# Nanobody swaps against a Rhodobacterales aldehyde-activating protein

The binder covered a surface of strands and flanking loops on an aldehyde-activating protein from Rhodobacterales, where aromatic rings and prolines lay beside acidic residues.

Target sequence: MITLTGACLCGAVTFTHAAPEKLVRCNCAACRRYGALWAHGPLDAIRIRADGPLIRYTRADLDGPEDGGLVFVSCATCGVTTHWEPATPQGDAPYMAVNGALGEPDVQAALPLRHFDGAESWTFTD

Starting nanobody (VHH): QVQLVESGGGLVQVGGSLRLSCVVSGSIGKSYSIGWYRQAPGKRREMVADINWFGEIYYAGSVKGRFTISRDNAKKTSYLQMNNVKPEDTGVYYCRLFYKRVYWGQGTQVTVSS

The two are predicted to dock like this:
């Protein structure tokens, strides 16, 4: 029922998530530094539009980036991280996430917030 | 330290059934993604079925209604029930686990014969 729409600071990268169910705050090293509130979803529920250059970062501390690692994507102009996606089309997982921190505050407040301990236990804490 | 061992592959006749198993050894928590991916000779590896961290299940369109993925967290095992198999289901089936990082199994061959 709720649609989550967001953009980077300069507007060059935008997204629409047609069916968000929750926001996830993960405390792992990457997510903490990006400050992201992830809204996960199937690839067909999420649309990304990029009208400018992107920075793509595959985490170096994960095994085999070509074998299914995640790529964090940020606007190269303003530096804001907008989403992560599967690293390649070759058998990667069928889901991605957008950074819900870039959505309208009322939409953020309407979604349940879940906390994921990615730093240690790798489980939801709530 | 975490390892995946697939079993259950082999020859199966068109229209037949086969059940694949993937046993996870090592210590993992409750929140993980586990799935089955396959690769035919000369083709890219493709997702067949996947259960994500939240328990949401995904299937490739070509297998919906024929294959069922499940997992048994107590046994740390994922199953792929393959029913009504077709020649295009032939390939090496790999188990994929995402728990802190991605792990792949060695693969198990499935061959569908007429």
């Amino acid at each position: 029922m709720i649609t989550l729409t967001g953009a980077c600071l300069c507007g060059a990268v935008t997204f629409t998530h047609a069916a968000p169910e929750k926001l996830v705050r993960c405390n792992c090293a990457a997510c903490r530094r990006y400050g992201a509130l992830w809204a996960h979803g199937p690839l067909d529920a999420i649309r990304i539009r990029a009208d400018g250059p992107l920075i793509r970062y595959t985490r170096a501390d994960l095994d085999g980036p070509e074998d299914g690692g995640l790529v964090f994507v940020s606007c190269a102009t303003c530096g804001v991280t907008t989403h992560w996606e599967p690293a390649t089309p070759q058998g990667d997982a069928p889901y991605m996430a957008v950074n819900g921190a870039l959505g309208e505050p009322d939409v953020q407040a309407a979604l349940p917030l879940r906390h994921f301990d990615g730093a240690e236990s790798w489980t939801f804490t709530d | 330290q975490v390892q995946l061992v697939e079993s259950g592959g082999g020859l199966v006749q068109v229209g037949g059934s086969l059940r694949l198993s993937c046993v996870v050894s090592g210590s993992i928590g409750k929140s993980y993604s586990i799935g089955w991916y396959r690769q035919a000779p000369g083709k890219r590896r493709e997702m067949v079925a996947d259960i994500n961290w939240f328990g949401e299940i995904y299937y490739a369109g070509s297998v919906k209604g024929r294959f069922t993925i499940s997992r048994d967290n107590a046994k740390k095992t994922s199953y792929l029930q393959m029913n009504n198999v077709k020649p295009e289901d032939t390939g090496v089936y790999y188990c994929r686990l995402f728990y802190k990082r991605v792990y792949w199994g060695q693969g198990t061959q499935v061959t569908v014969s007429s």

Numbering runs sequentially along each chain, without an antibody scheme. At the start, the binder's CDR2 lay across target Pro94 and Tyr95 and reached His40 and Phe124, while CDR1 and CDR3 met at target Trp122. All structures and outcomes here were computed, and none was confirmed by experiment. Each design was made from, and compared with, the baseline, meaning the best binder up to that point.

## Design 1: Tyr32Trp

Introducing Tyr32Trp into CDR1 decreased the binder's predicted affinity. The tyrosine had only grazed target Trp122, and with tryptophan the binder could not be placed reliably. So faint an original contact did little to explain the loss.

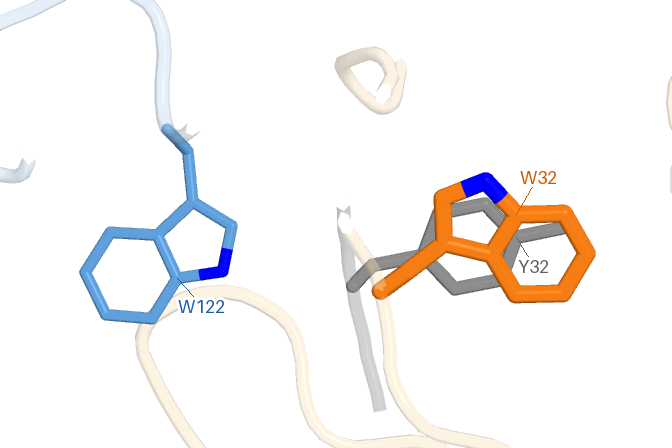
Tyr32Trp beside target Trp122, with the old side chain in gray, the new one in orange and the target in blue. Dashes in these pictures mark polar contacts in a single prediction; the discussion ignores those that don't recur across predictions.

## Design 2: Arg101Glu

Arg101Glu, in CDR3, seemed to leave modelled affinity lower. The arginine had rested against target Asp63, and the variant had no dependable binding geometry. Glutamate may have put its carboxylate unfavorably close to that aspartate, although one swap could not separate charge from side-chain shape.

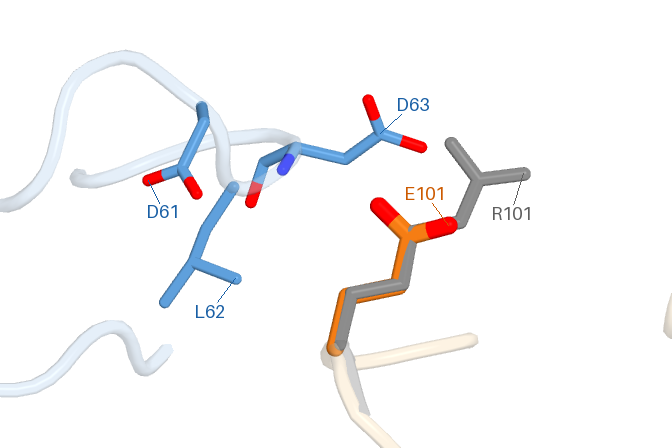
Arg101Glu overlaid on the baseline pose, with target Asp61, Leu62 and Asp63.

## Design 3: Ser31Arg

Compared with the baseline, the binder carrying Ser31Arg showed a predicted loss of affinity. The small CDR1 serine had nestled against target Phe116, Trp122 and Thr123. The new complex was uncertain, but arginine was plausibly too long for that space.

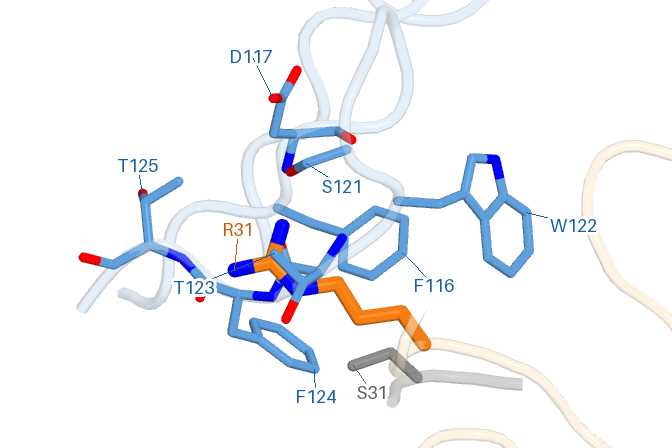
Ser31Arg overlaid on the baseline pose, near target Phe116, Trp122 and Thr123.

## Design 4: Asp50Glu

Putting Asp50Glu into CDR2 reduced computed affinity. The aspartate had lain against target Pro94, whereas the glutamate variant found no convincing placement. The charge was the same, which suggested that the extra methylene fitted poorly beside the rigid proline ring.

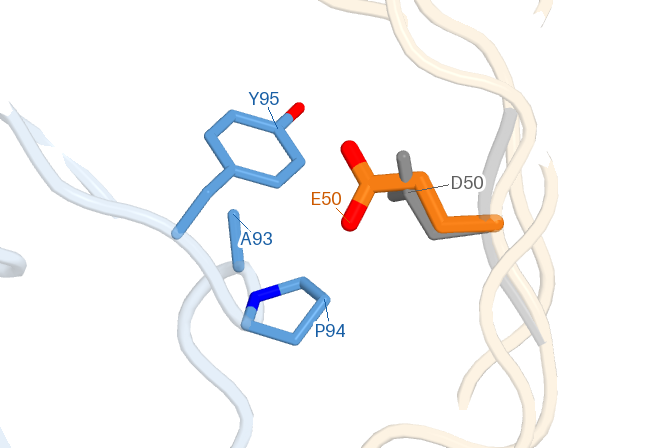
Asp50Glu overlaid on the baseline pose, with target Ala93, Pro94 and Tyr95.

## Design 5: Phe98Tyr

Predicted affinity appeared lower after Phe98Tyr in CDR3. The phenylalanine had contacted target Leu70 and Trp122, both largely nonpolar. No trustworthy complex emerged for tyrosine, whose hydroxyl may have been costly to bury without a hydrogen-bond partner.

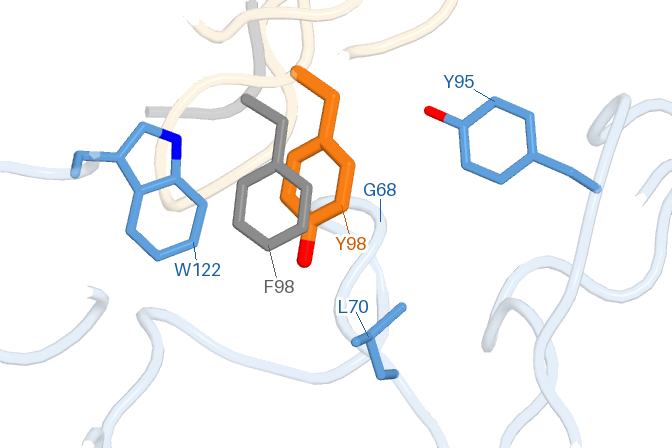
Phe98Tyr with target Gly68, Leu70, Tyr95 and Trp122.

## Design 6: Arg96Tyr

Against the baseline, the Arg96Tyr binder lost modelled affinity. This CDR3 arginine had only brushed target Ala93, and the tyrosine's contacts could not be established. The swap traded a flexible cation for a stiff, neutral ring, but the contacts did not reveal which difference mattered.

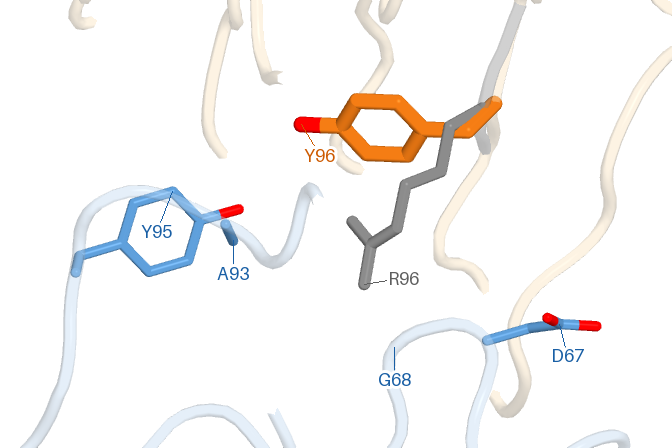
Arg96Tyr overlaid on the baseline pose, with target Asp67, Gly68, Ala93 and Tyr95.

## Design 7: Tyr58Met and Phe98His

Introducing Tyr58Met in CDR2 and Phe98His in CDR3 decreased predicted affinity. Binder Tyr58 had covered target Pro42, Pro94 and Tyr95, while binder Phe98 had met target Leu70 and Trp122. Methionine lacks a flat ring and histidine is more polar than phenylalanine, so either could have contributed. The variant's placement remained unresolved.

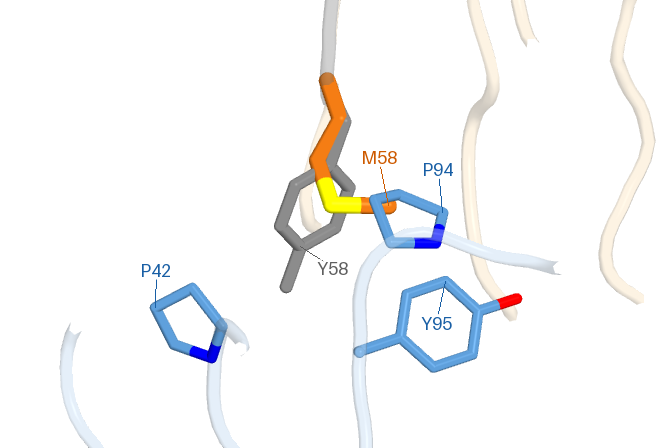
Tyr58Met overlaid on the baseline pose, with target Pro42, Pro94 and Tyr95.

## Design 8: Asn52Asp

Asn52Asp, in CDR2, appeared to leave predicted affinity far higher, and this design became the baseline. Both side chains sat against target Tyr95, so the visible changes lay elsewhere. Binder Arg96 gained a hydrogen bond to target Tyr95 and framework Tyr37 reached target Ala93, while binder Phe98 lost its contact with target Trp122.

Aspartate is almost the same size as asparagine but carries a negative charge. It may have helped organize the binder's side chains, including the positive Arg96, around the target tyrosine.

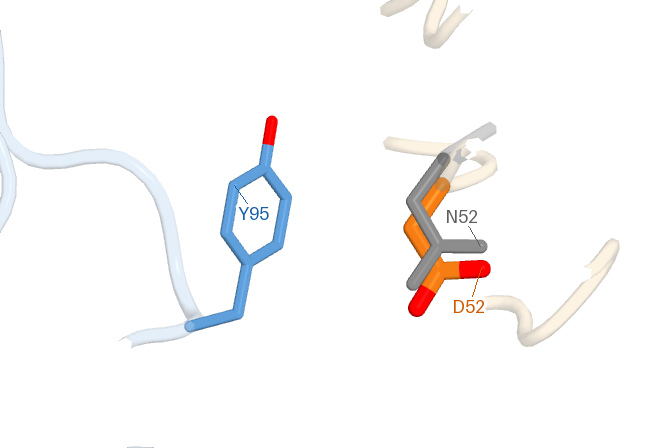
Asn52Asp beside target Tyr95.

## Design 9: Arg96Gly

Relative to the new baseline, the Arg96Gly binder showed a large loss of computed affinity and could not be positioned with confidence. Glycine removed the side chain of a residue that now hydrogen-bonded to target Tyr95. Losing that bond, loosening the CDR3 backbone, or both could have been responsible.

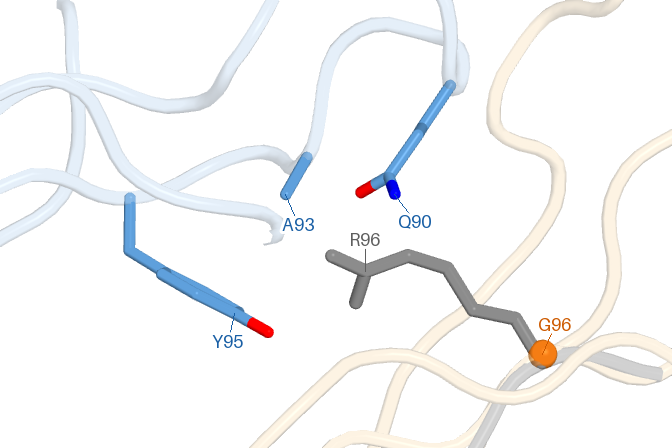
Arg96Gly overlaid on the baseline pose, with target Gln90, Ala93 and Tyr95.

## Design 10: Phe98Trp and Lys100Met

Adding Phe98Trp and Lys100Met to CDR3 sharply decreased predicted affinity. The phenylalanine had leaned on target Leu70 and the lysine on target Trp122, and no reliable arrangement replaced those contacts. The larger ring may have crowded its site, or the target tryptophan may have favored a cationic neighbor. The pairing left this open.

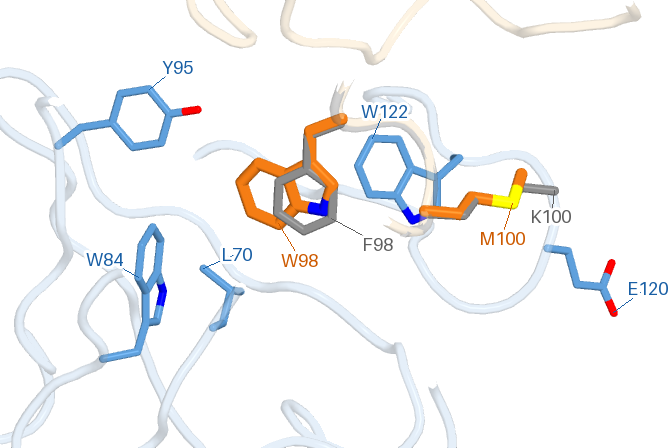
Phe98Trp and Lys100Met overlaid on the baseline pose, near target Leu70, Trp84 and Trp122.

## Design 11: Phe98Tyr

Phe98Tyr, now in the binder carrying Asp52, seemed to leave modelled affinity much lower. The phenylalanine had contacted target Leu70, and tyrosine again gave an uncertain complex. Losses in both backgrounds strengthened the inference that a hydroxyl did not suit this nonpolar spot.

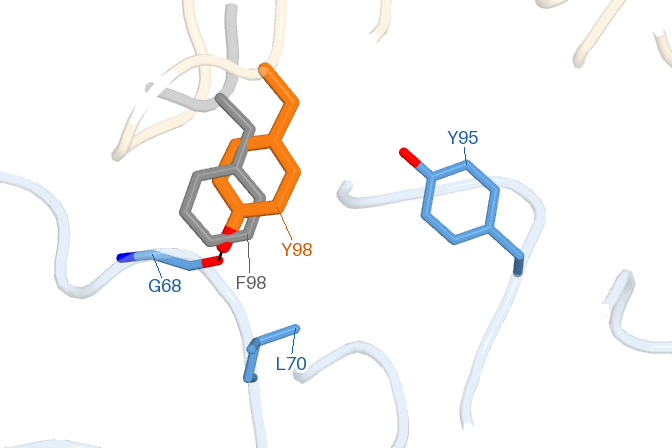
Phe98Tyr with target Gly68, Leu70 and Tyr95.

## Design 12: Phe98Leu

Compared with the baseline, the Phe98Leu binder showed a drop in predicted affinity. Leucine gave up the packing against target Leu70 and only skimmed target Gly68, Tyr95 and Trp122. A potentially repulsive approach between binder Glu56 and target Glu21 also disappeared, without rescuing the design. Hydrophobicity alone was apparently insufficient without the phenyl ring's reach and shape.

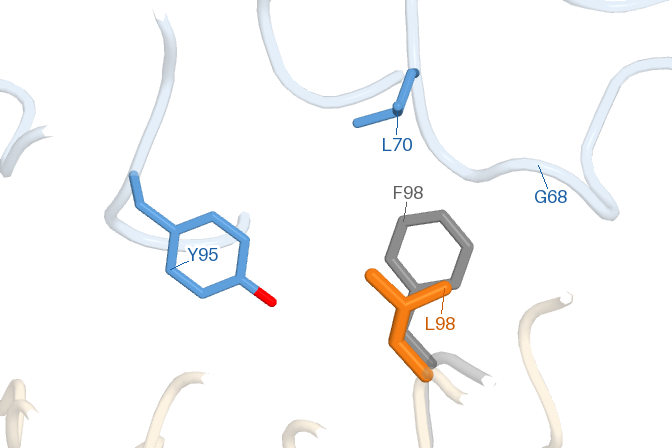
Phe98Leu with target Gly68, Leu70 and Tyr95.

## Design 13: Lys30Ser and Ser31Thr

Introducing Lys30Ser and Ser31Thr into CDR1 increased predicted affinity, and both were carried forward. Binder position 30 made no lasting target contact before or after. Ser31 had touched target Phe116 in the baseline, and threonine kept that contact while adding target Phe124. Its extra methyl group plausibly suited those aromatic rings, although neither swap was tested alone.

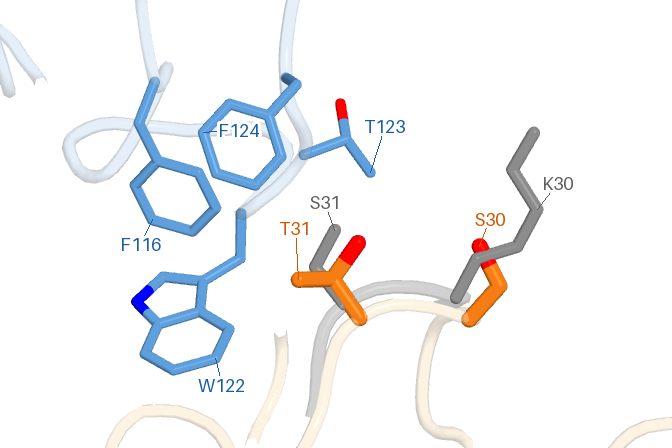
Ser31Thr and Lys30Ser with target Phe116, Trp122, Thr123 and Phe124.

## Design 14: Tyr58Asp

Computed affinity appeared far lower with Tyr58Asp, and the binding geometry became unclear. The tyrosine had spanned target Pro42, Pro94 and Tyr95. Aromatic faces pack well against proline rings, whereas a short, strongly hydrated carboxylate was probably a poor cover for this patch.

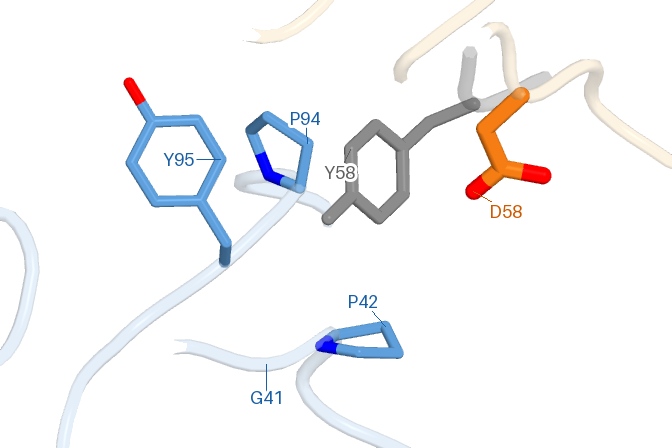
Tyr58Asp with target Gly41, Pro42, Pro94 and Tyr95.

## Design 15: Val102Ile

Set against the baseline, the binder with Val102Ile in CDR3 lost predicted affinity. Valine had packed against target Asp67 and shared a backbone-to-backbone hydrogen bond with it, while isoleucine contacted target Gly68 instead. The larger side chain may have shifted the two loops out of alignment. New contacts from binder Tyr37 to target Asp92 and binder Phe98 to target Trp122 did not compensate.

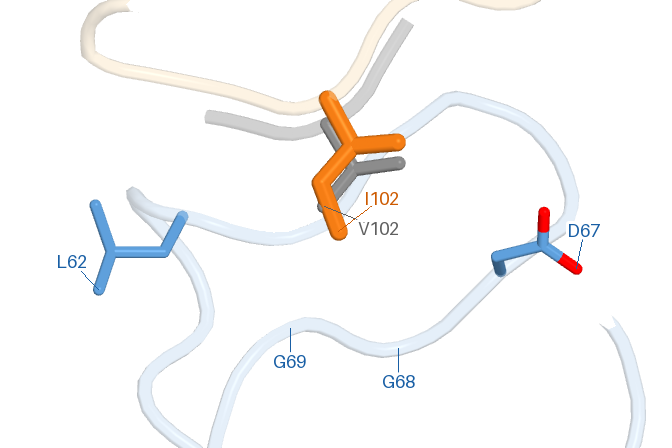
Val102Ile with target Leu62, Asp67, Gly68 and Gly69.

## Design 16: Tyr32Gly

Placing Tyr32Gly in CDR1 decreased modelled affinity. The tyrosine had held no persistent target contact, and glycine only just reached target Trp122. Next door, binder Thr31 gained a hydrogen bond to the backbone of target Trp122 but lost its packing against target Phe116. Since tryptophan had also fared worse, tyrosine may have been the size that best supported the loop's shape.

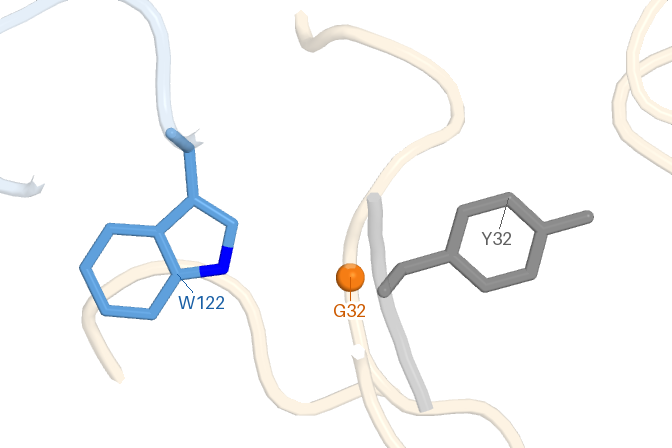
Tyr32Gly beside target Trp122.

## Design 17: Asp52Asn

The reversion Asp52Asn seemed to leave predicted affinity far lower. Asparagine still lay against target Tyr95, but binder Arg96 lost its hydrogen bond to that residue and binder Tyr37 lost target Ala93. These same contacts had arrived with aspartate, supporting an indirect role for its carboxylate.

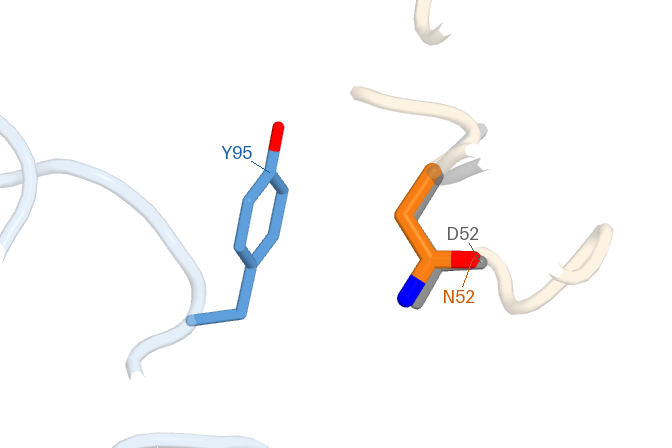
Asp52Asn beside target Tyr95.

## Design 18: Tyr58Ser

In comparison with the baseline, the Tyr58Ser binder showed a steep loss of computed affinity and had no well-defined placement. Serine retained a hydroxyl but offered no ring to cover target Pro42, Pro94 and Tyr95. With neutral serine and charged aspartate both faring badly, the missing aromatic surface was the likeliest shared cause.

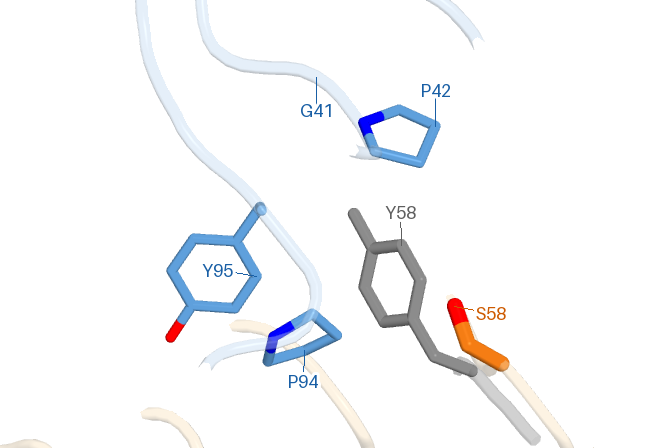
Tyr58Ser with target Gly41, Pro42, Pro94 and Tyr95.

## Design 19: Arg101Asp

Introducing Arg101Asp into CDR3 increased predicted affinity, and the swap was kept. In the baseline, arginine had formed a salt bridge with target Asp63 and touched Asp67. Aspartate instead settled against target Gly64, Pro65, Glu66 and Gly68, hydrogen-bonding to the backbone of the last two. Binder Val102 gained contacts with target Glu66 and Gly69, and binder Tyr103 with target Pro65.

A short carboxylate can accept hydrogen bonds from backbone amides, which may explain how it suited an acidic loop. The longer glutamate in Design 2 perhaps missed that geometry, though it was tested before the other retained swaps were present.

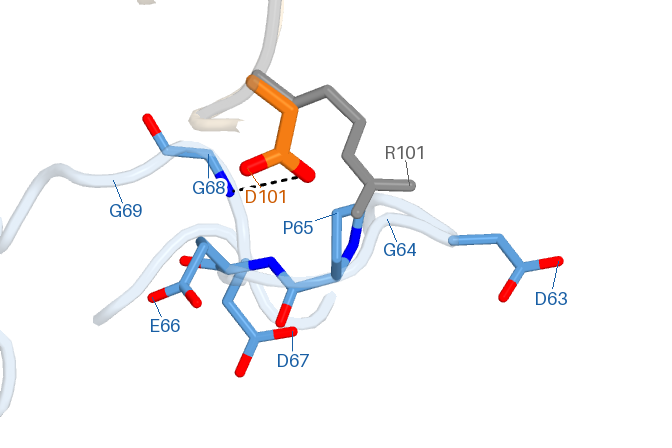
Arg101Asp with the target loop from Asp63 to Gly69.

## The resulting binder

Design 19 was the best overall, carrying Lys30Ser, Ser31Thr, Asn52Asp and Arg101Asp. Its predicted affinity was far above that of the starting binder, and its interface was modelled with confidence.

Final sequence: QVQLVESGGGLVQVGGSLRLSCVVSGSIGSTYSIGWYRQAPGKRREMVADIDWFGEIYYAGSVKGRFTISRDNAKKTSYLQMNNVKPEDTGVYYCRLFYKDVYWGQGTQVTVSS

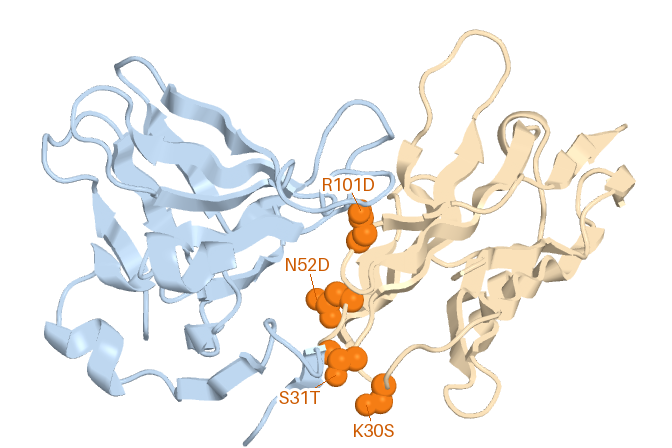
The whole final complex, with the target in pale blue, the binder in pale orange and the changed side chains as orange spheres.

## What the target wanted from a binder

The predictions favored an interface centered on target Pro94 and Tyr95. On the binder, this meant an aromatic Tyr58 over the target prolines, aspartates at positions 50 and 52, and Arg96 joining Ser33 in hydrogen-bonding to the target tyrosine. Position 98 did best with a plain phenyl ring against target Leu70. Binder Trp53 and Phe54 added packing around target His40, but were never varied.

Elsewhere, the models preferred compact side chains at the binder's contact points: threonine at 31, tested alongside serine at 30, against target Phe116 and Phe124, and aspartate at 101 and valine at 102 along the glycine-rich target loop. Binder Tyr32 was worth keeping despite making little direct contact.

The predictions disfavored removing the ring at binder position 58, altering the one at 98, replacing Arg96 or neutralizing Asp52. They also argued against excess length or bulk, as with arginine at 31, glutamate at 50 or 101, and isoleucine at 102.